The site on this antibiotic biosynthesis monooxygenase from Enterobacterales poses a mixed chemical problem. A helix, a strand and nearby loops place nonpolar side chains among polar groups, and a binder must cover the former without burying the latter unpaired. The binder here is a nanobody. All structures and binding effects below are computed, not measured.

Target sequence: MALWQATFIFEKREYDDEFYALNKQIEQATLQSTGYLGMDSFRSADGKRLINNYYWSEREGMDASINDAHHLQAKQKSTQWIAGYQVIIAQIESTHNHQLEHPLQSFSHR

Starting nanobody: QVQLVESGGGLVQAGGSLRLSCAASGYISDIFLMGWYRQAPGKERELVAGINVKNGSTYYADSVKGRFTISRDNAKNTVYLQMNSLKPEDTAVYYCAALVQTGTTKRYWGQGTQVTVSS

The two are predicted to dock like this:
């Protein structure tokens, strides 16, 4: 079974009510997407970067989440809220886990 | 905080059936996925079946496909695992899990229920 990952790395500028409203709708679309397995979130050591990792068992669900109309709207206005960002889309070749709570914990065998 | 209560485990002959239930309570509005895991003695806990409670989509481990069926009663916040054509290798403690996302994803576990399949 193929596993899919989207990683979003960004540095915050300033968030307003419009950002929070859009983000809430993006999250709802992600939670309802086919094959969604969950996410984990990290900060860089200096605290300036947020790193959000999302996981799916279905490519279709990942694509639907990424291409959601609210997500596209947020990208168009991102310079108001985000100083910079990086997106990485990957198919996971393999995954291994030892005693770490993680969305892919149960998929540690290829 | 989510609480999960499993029921329905027991002793059954090979070829028999059992139905497991898992009732969720507490802060359940943010649950997006519920599922069943199992752990046999000396083995790691493995995912058996899962259901996305927002859209009803399901997942099954290859070892149980066609024999086990996961379902959900939305009104009761309860998931079920119908286990048919049971084999001795299905013997394990079965755990209910619920995944919640209010930021990062957190997993909550039930206490487990023993399923024993004798030949």
């Amino acid at each position: 079974m193929a596993l899919w990952q989207a990683t979003f790395i960004f540095e915050k500028r300033e968030y307003d009510d419009e950002f929070y409203a859009l983000n809430k709708q993006i999250e709802q679309a992600t939670l309802q997407s086919t094959g969604y397995l969950g996410m984990d979130s990290f900060r860089s050591a200096d605290g300036k970067r947020l790193i959000n990792n999302y996981y799916w068992s279905e490519r279709e669900g990942m694509d639907a989440s990424i291409n959601d109309a609210h997500h596209l709207q947020a990208k168009q206005k991102s310079t108001q809220w985000i100083a910079g960002y990086q997106v990485i889309i990957a198919q996971i070749e393999s995954t291994h886990n030892h005693q770490l709570e993680h969305p892919l914990q149960s998929f540690s065998h290829r | 905080q989510v609480q999960l209560v499993e029921s329905g485990g027991g002793l059954v002959q090979a070829g028999g059936s059992l139905r497991l239930s898992c009732a969720a309570s507490g802060y359940i509005s943010d649950i997006f996925l519920m599922g069943w895991y199992r752990q046999a003695p000396g083995k790691e806990r493995e995912l058996v079946a899962g259901i996305n409670v927002k859209n009803g989509s399901t997942y099954y481990a290859d070892s149980v496909k066609g024999r086990f069926t996961i379902s959900r009663d939305n009104a009761k916040n309860t998931v079920y695992l119908q286990m048919n054509s049971l084999k001795p290798e299905d013997t394990a403690v079965y755990y209910c899990a619920a995944l919640v996302q209010t930021g990062t994803t957190k997993r909550y576990w039930g206490q487990g229920t023993q399923v024993t399949v004798s030949s």

Numbering is sequential along each chain, not by an antibody scheme. Residues belong to the binder unless labeled as the target's. Each mutant is built on and compared with the current lead, initially the starting nanobody.

## Mutant 1

T104N and R107F alter CDR3, where T104 hydrogen-bonds to the backbone of target M39 and R107 to target Q105. Introducing them raises predicted affinity, and this mutant becomes the current lead. N104 contacts target D40 and bonds to the target S41 backbone. F107 lies against target E101, H102, P103 and Q105, with a backbone bond to the first. The ring plausibly covers this loop better than arginine, although either mutation could be responsible.

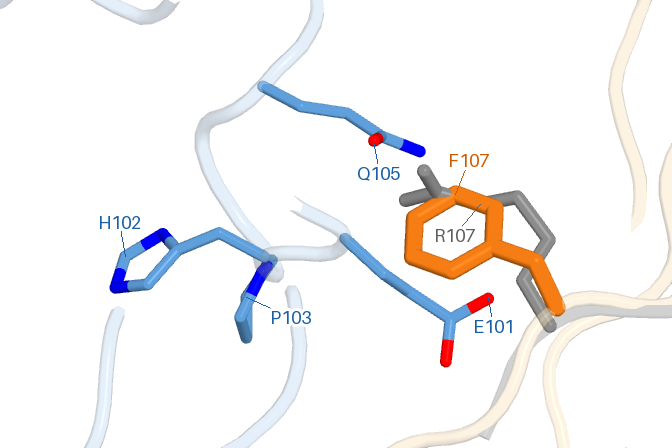
R107F beside target E101, H102, P103 and Q105, with the old side chain gray, the new one orange and target residues blue. Throughout, dashed lines are the polar contacts of just the one model drawn; the text follows the consensus of the predictions, so the two can differ.

## Mutant 2

N52Y and Y59S change CDR2, where N52 bonds to the target L31 backbone and Y59 rests on target M1 and F107. The variant is expected to bind about as well as the current lead, which stays. Y52 meets target G35 and Y36, bonding to the latter's backbone, while S59 makes no lasting contact and F32 leaves target G38. Gains and losses may cancel.

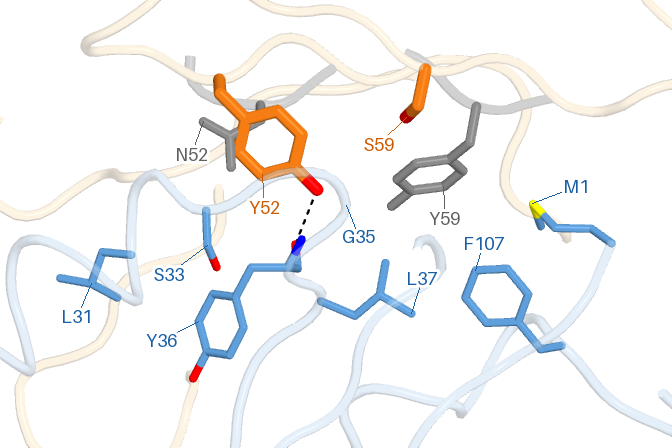
N52Y and Y59S near target M1, L31, G35, Y36 and F107.

## Mutant 3

F32M, N52P, T105F and K106L span all three CDRs. F32 covers target L31, Y36, L37 and G38, and N52 bonds to the target L31 backbone. T105 sits on target G38 and bonds to the target M39 backbone, while K106 grazes target E101. Together the mutations make for a far worse predicted binder, with no reliable placement. Lost hydrogen bonds or lost aromatic packing could be responsible.

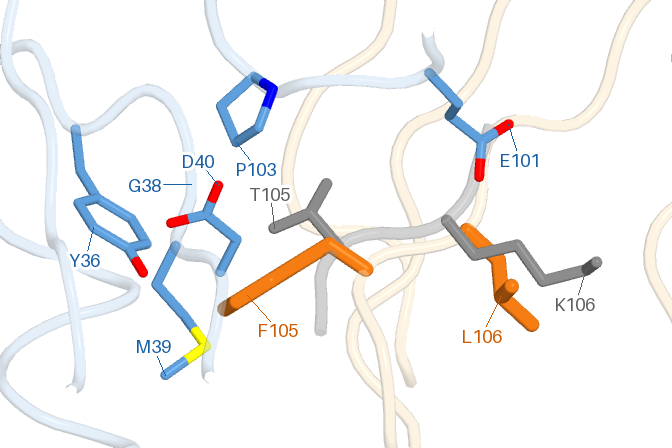
T105F and K106L, laid onto the earlier design's pose, near target G38, M39 and E101.

## Mutant 4

L33V shortens a CDR1 side chain that only brushes target Y36. The change seems to do little to predicted binding and is not kept. V33 is just as peripheral, which may explain why. Framework residues L47 and D62 gain bonds to the backbones of target S106 and M1, respectively, without evident benefit.

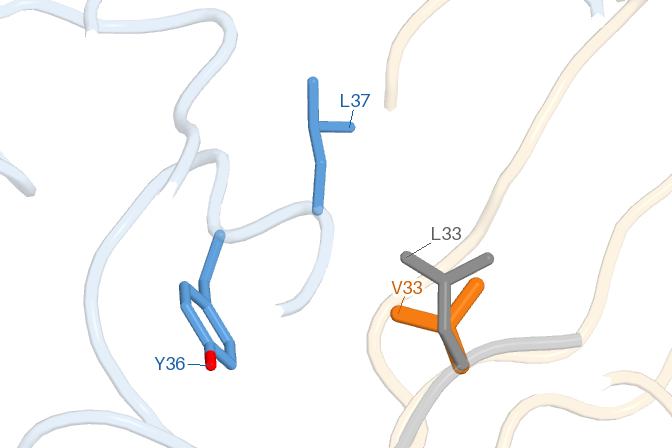
L33V beside target Y36 and L37.

## Mutant 5

K54L replaces a CDR2 lysine lying against target Q32. After this mutation, the binder is predicted to bind more tightly, and it becomes the current lead. L54 contacts both L31 and Q32 of the target helix. Leucine probably suits this spot because it offers nonpolar surface without a charge to desolvate.

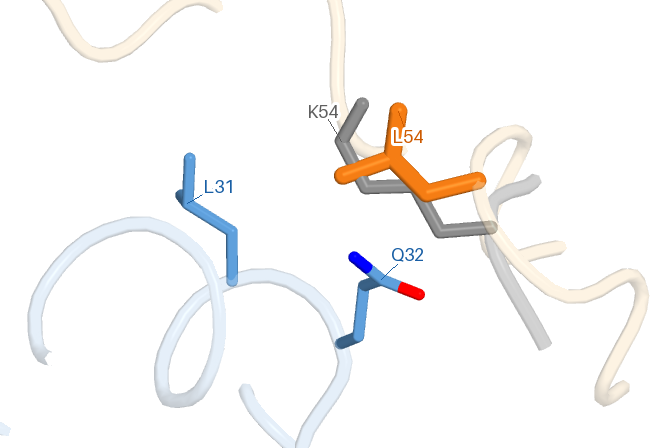
K54L beside target L31 and Q32.

## Mutant 6

L33N and N55S replace the leucine skimming target Y36 and a CDR2 asparagine bonded to the target Q32 backbone. Our model suggests that the pair enhances recognition, and both are carried forward. S55 keeps the bond and also nestles against that residue, while N33 remains marginal. L47 gains a backbone bond with target S106, S57 meets target T34, and Y59 shifts from target M1 to L37. The shorter serine may allow a closer fit, but its effect is not isolated.

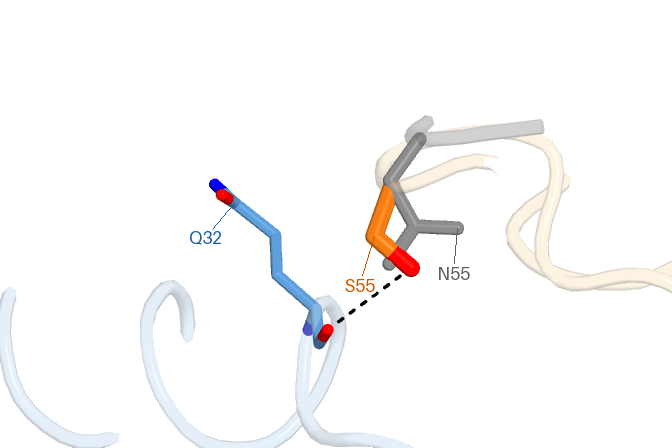
N55S beside target Q32.

## Mutant 7

N52I, T58A, V100T and N104S come next. N52 bonds to the target L31 backbone, N104 engages target D40 and S41, and T58 and V100 have no stable contact. Introducing all four raises predicted affinity, giving a new current lead.

I52 packs against target Q32 and Y36, and S104 hydrogen-bonds to target D40 and the S41 backbone. A58 grazes target E58, while T100 remains uninvolved. N33 now bonds to the target Y36 backbone and Y59 reaches target G35, though L54 leaves target L31 and S57 leaves target T34. Nonpolar packing at 52 and a hydroxyl facing the acid are plausible contributors.

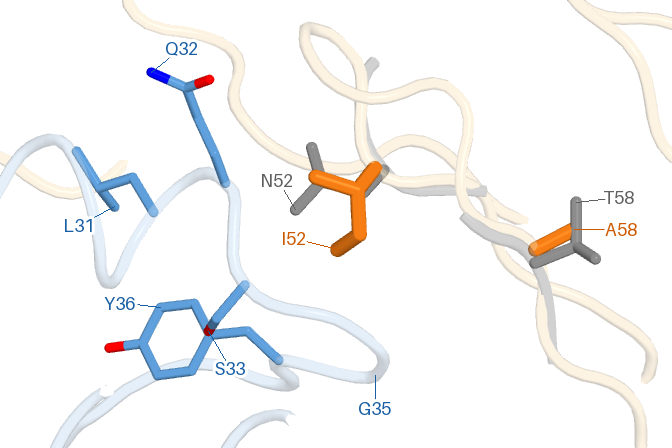
N52I and T58A, with target L31, Q32, G35 and Y36.

## Mutant 8

S57E and T105N replace a CDR2 serine at the fringe of target T34 and G35 and the threonine seated on target G38 and M39. The variant is expected to bind far less tightly than the current lead, and no dependable complex emerges. Threonine's β-branch may favor the extended backbone that pairs with the target strand, although the added charge at 57 could also be at fault.

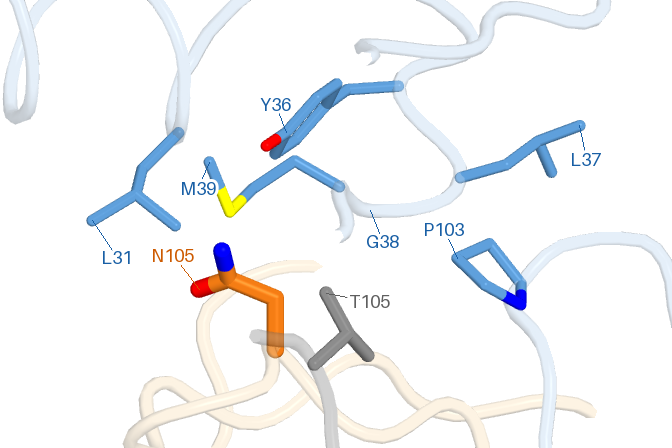
T105N near target L37, G38 and M39.

## Mutant 9

I52L, Q101K, S104Y and F107L alter established contacts. I52 touches target Q32 and Y36, while Q101 in CDR3 lies against target L31, Y36 and M39, hydrogen-bonding to the tyrosine. S104 bonds to target D40 and S41, and F107 covers the target E101–Q105 loop. The set makes for a much poorer predicted binder, with no trustworthy pose. A buried lysine or an oversized tyrosine might clash, but the causes cannot be separated.

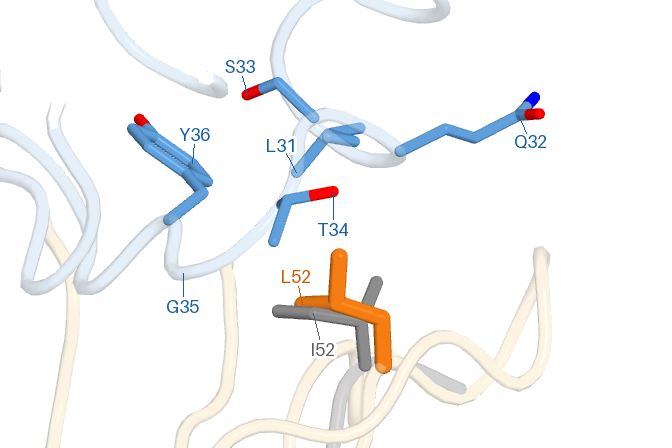
I52L near target L31, Q32, G35 and Y36.

## Mutant 10

F32Y and Y59G change the ring covering target L31 and Y36–G38 and the ring resting on target G35 and L37. The changes seem to hurt predicted binding severely. Y32 bonds to the target L37 backbone but no longer packs on target L37 or G38, and G59 has no lasting contact. N33 and L47 lose their hydrogen bonds, and L47 leaves target M1. The new bond apparently cannot repay these losses.

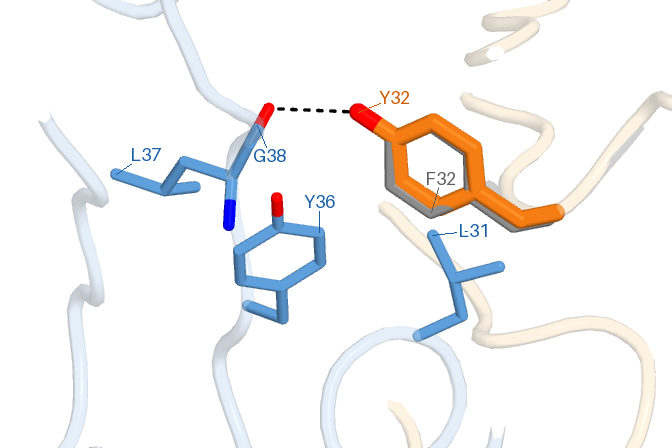
F32Y beside target L31, Y36, L37 and G38.

## Mutant 11

I52R replaces the isoleucine lying against target Q32 and Y36. After this mutation, the binder is predicted to bind far more loosely. R52 retains only target Q32, F32 loses target L37 and G38, and S55 loses its hydrogen bond. A long, charged side chain here appears to unseat its neighbors.

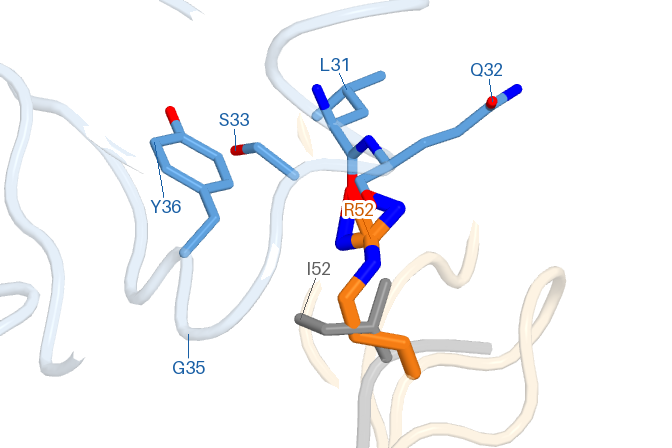
I52R near target L31, Q32 and Y36.

## Mutant 12

Q101L replaces the glutamine that contacts target L31, Y36 and M39 and bonds to the tyrosine. Our model suggests that it strongly hinders recognition, leaving no credible pose. Leucine is similar in size but branches earlier and cannot make that bond, so the amide or its reach probably matters despite the largely nonpolar surroundings.

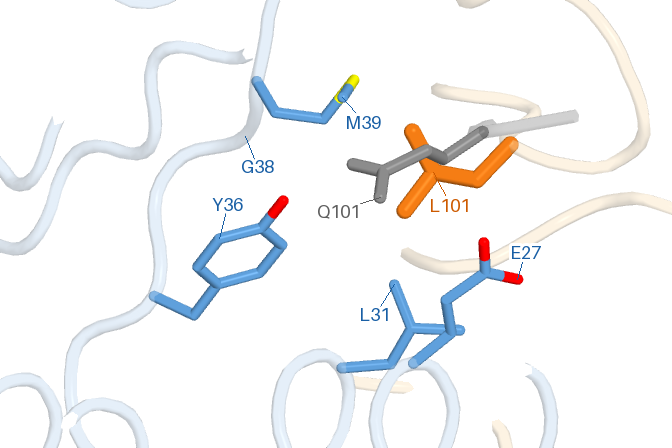
Q101L among target L31, Y36 and M39.

## Mutant 13

I52V, L99V, S104G and F107L each shrink a side chain. I52 touches target Q32 and Y36, L99 in CDR3 grazes target L37, S104 bonds to target D40 and S41, and F107 covers the target E101–Q105 loop. Introducing the four mutations sharply lowers predicted affinity. V52 loses target Y36, G104 disengages, and V99 stays marginal. L107 keeps its backbone bond but packs only on target Q105. T105 gains target P103, while L47 loses its backbone bond. Cumulative loss of contact is the likely cause.

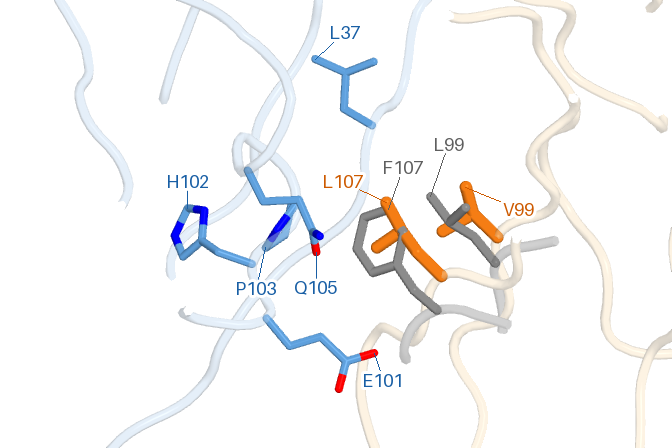
F107L and L99V near target L37, E101, H102, P103 and Q105.

## Mutant 14

N33Q, I52N, V53T and F107R are combined. N33 bonds to the target Y36 backbone, I52 touches target Q32 and Y36, V53 has no stable contact, and F107 covers the target E101–Q105 loop. The variant is expected to bind much less tightly than the current lead. Q33 preserves its bond and T53 stays uninvolved, while N52 and R107 trade packing for their original hydrogen bonds. L54 regains target L31, but F32 and L47 lose contacts. Reduced nonpolar coverage may explain the drop.

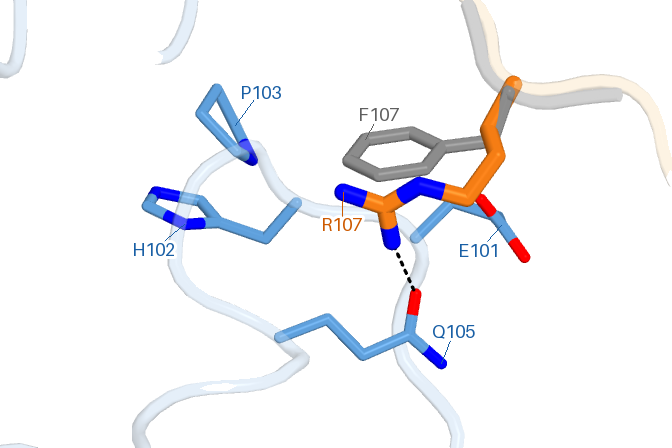
F107R beside target E101, H102, P103 and Q105.

## Mutant 15

N33A, L54K, L99R and F107R change the side chains facing target Y36, Q32, L37 and the E101–Q105 loop, respectively. They make for a far worse predicted binder, which finds no convincing position on the target. Losing the N33 bond while replacing nonpolar groups with positive charges is plausibly costly, though no single mutation can be blamed.

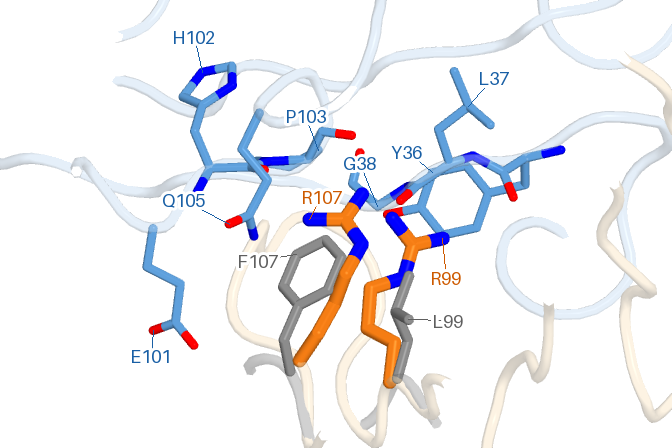
F107R and L99R, laid onto the earlier design's pose, near target L37, H102, P103 and Q105.

## Mutant 16

I52N and S104T restore starting residues where I52 touches target Q32 and Y36 and S104 bonds to target D40 and S41. The pair seems to hurt predicted binding. N52 bonds to the target L31 backbone again, and T104 touches target D40 without either of serine's bonds. L54 regains target L31, but N33 loses its bond and Y59 leaves target G35. Poorer fit at either position could account for this.

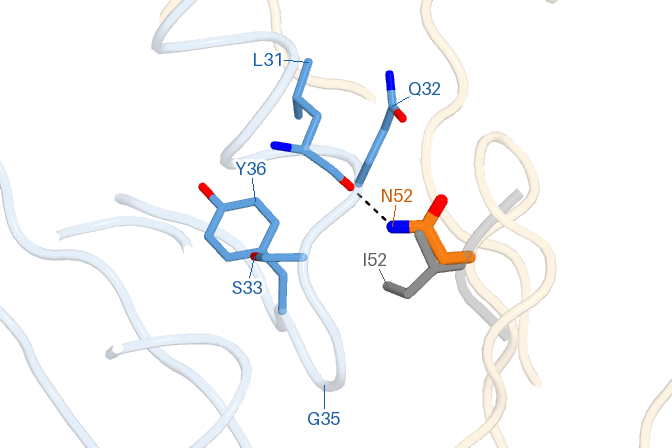
I52N near target L31, Q32, G35 and Y36.

## Mutant 17

F32L replaces the CDR1 ring spanning target L31, Y36, L37 and G38. After this mutation, the binder is predicted to bind far more weakly, and its placement is unresolved. Leucine is also nonpolar, so the size and flatness of the ring probably matter.

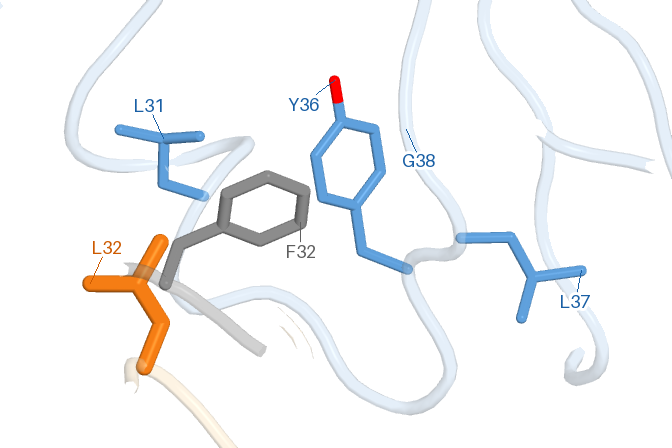
F32L beside target L31, Y36, L37 and G38.

## What the target favors

The best design is mutant 7, which carries L33N, N52I, K54L, N55S, T58A, V100T, T104S and R107F relative to the start. It is predicted to bind far better than the starting nanobody, with a confidently modeled interface.

Final nanobody: QVQLVESGGGLVQAGGSLRLSCAASGYISDIFNMGWYRQAPGKERELVAGIIVLSGSAYYADSVKGRFTISRDNAKNTVYLQMNSLKPEDTAVYYCAALTQTGSTKFYWGQGTQVTVSS

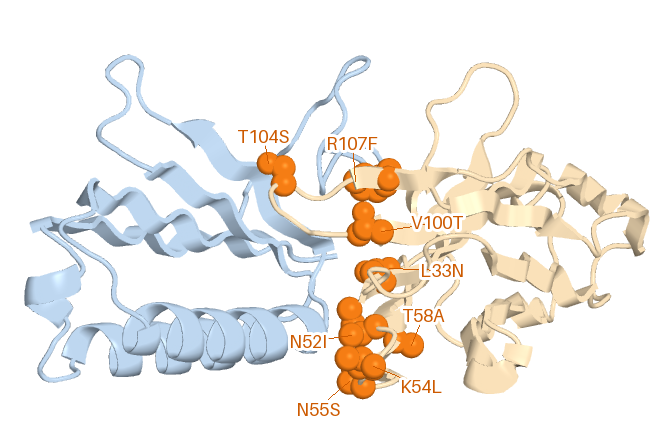
The final complex, with the target pale blue, the binder pale orange and side chains that differ from the start as orange spheres.

The predictions favor a core of F32 and Q101 around target L31 and Y36–M39, the former supplying a flat nonpolar ring and the latter a hydrogen-bonding amide. Near the target helix, they favor nonpolar I52 and L54. Evidence from combined mutations also supports small hydroxyl side chains at 55, 104 and 105, an amide at 33, and aromatic rings at 59 and 107, the last covering the target E101–Q105 loop. Framework residues Y37, L47 and D62 add contacts that remain untested by mutation.

The clearest things to avoid are arginine at 52 and leucine at 32 or 101. More tentatively, the predictions disfavor replacing T105, shrinking several contact residues at once, or trading nonpolar packing for charge.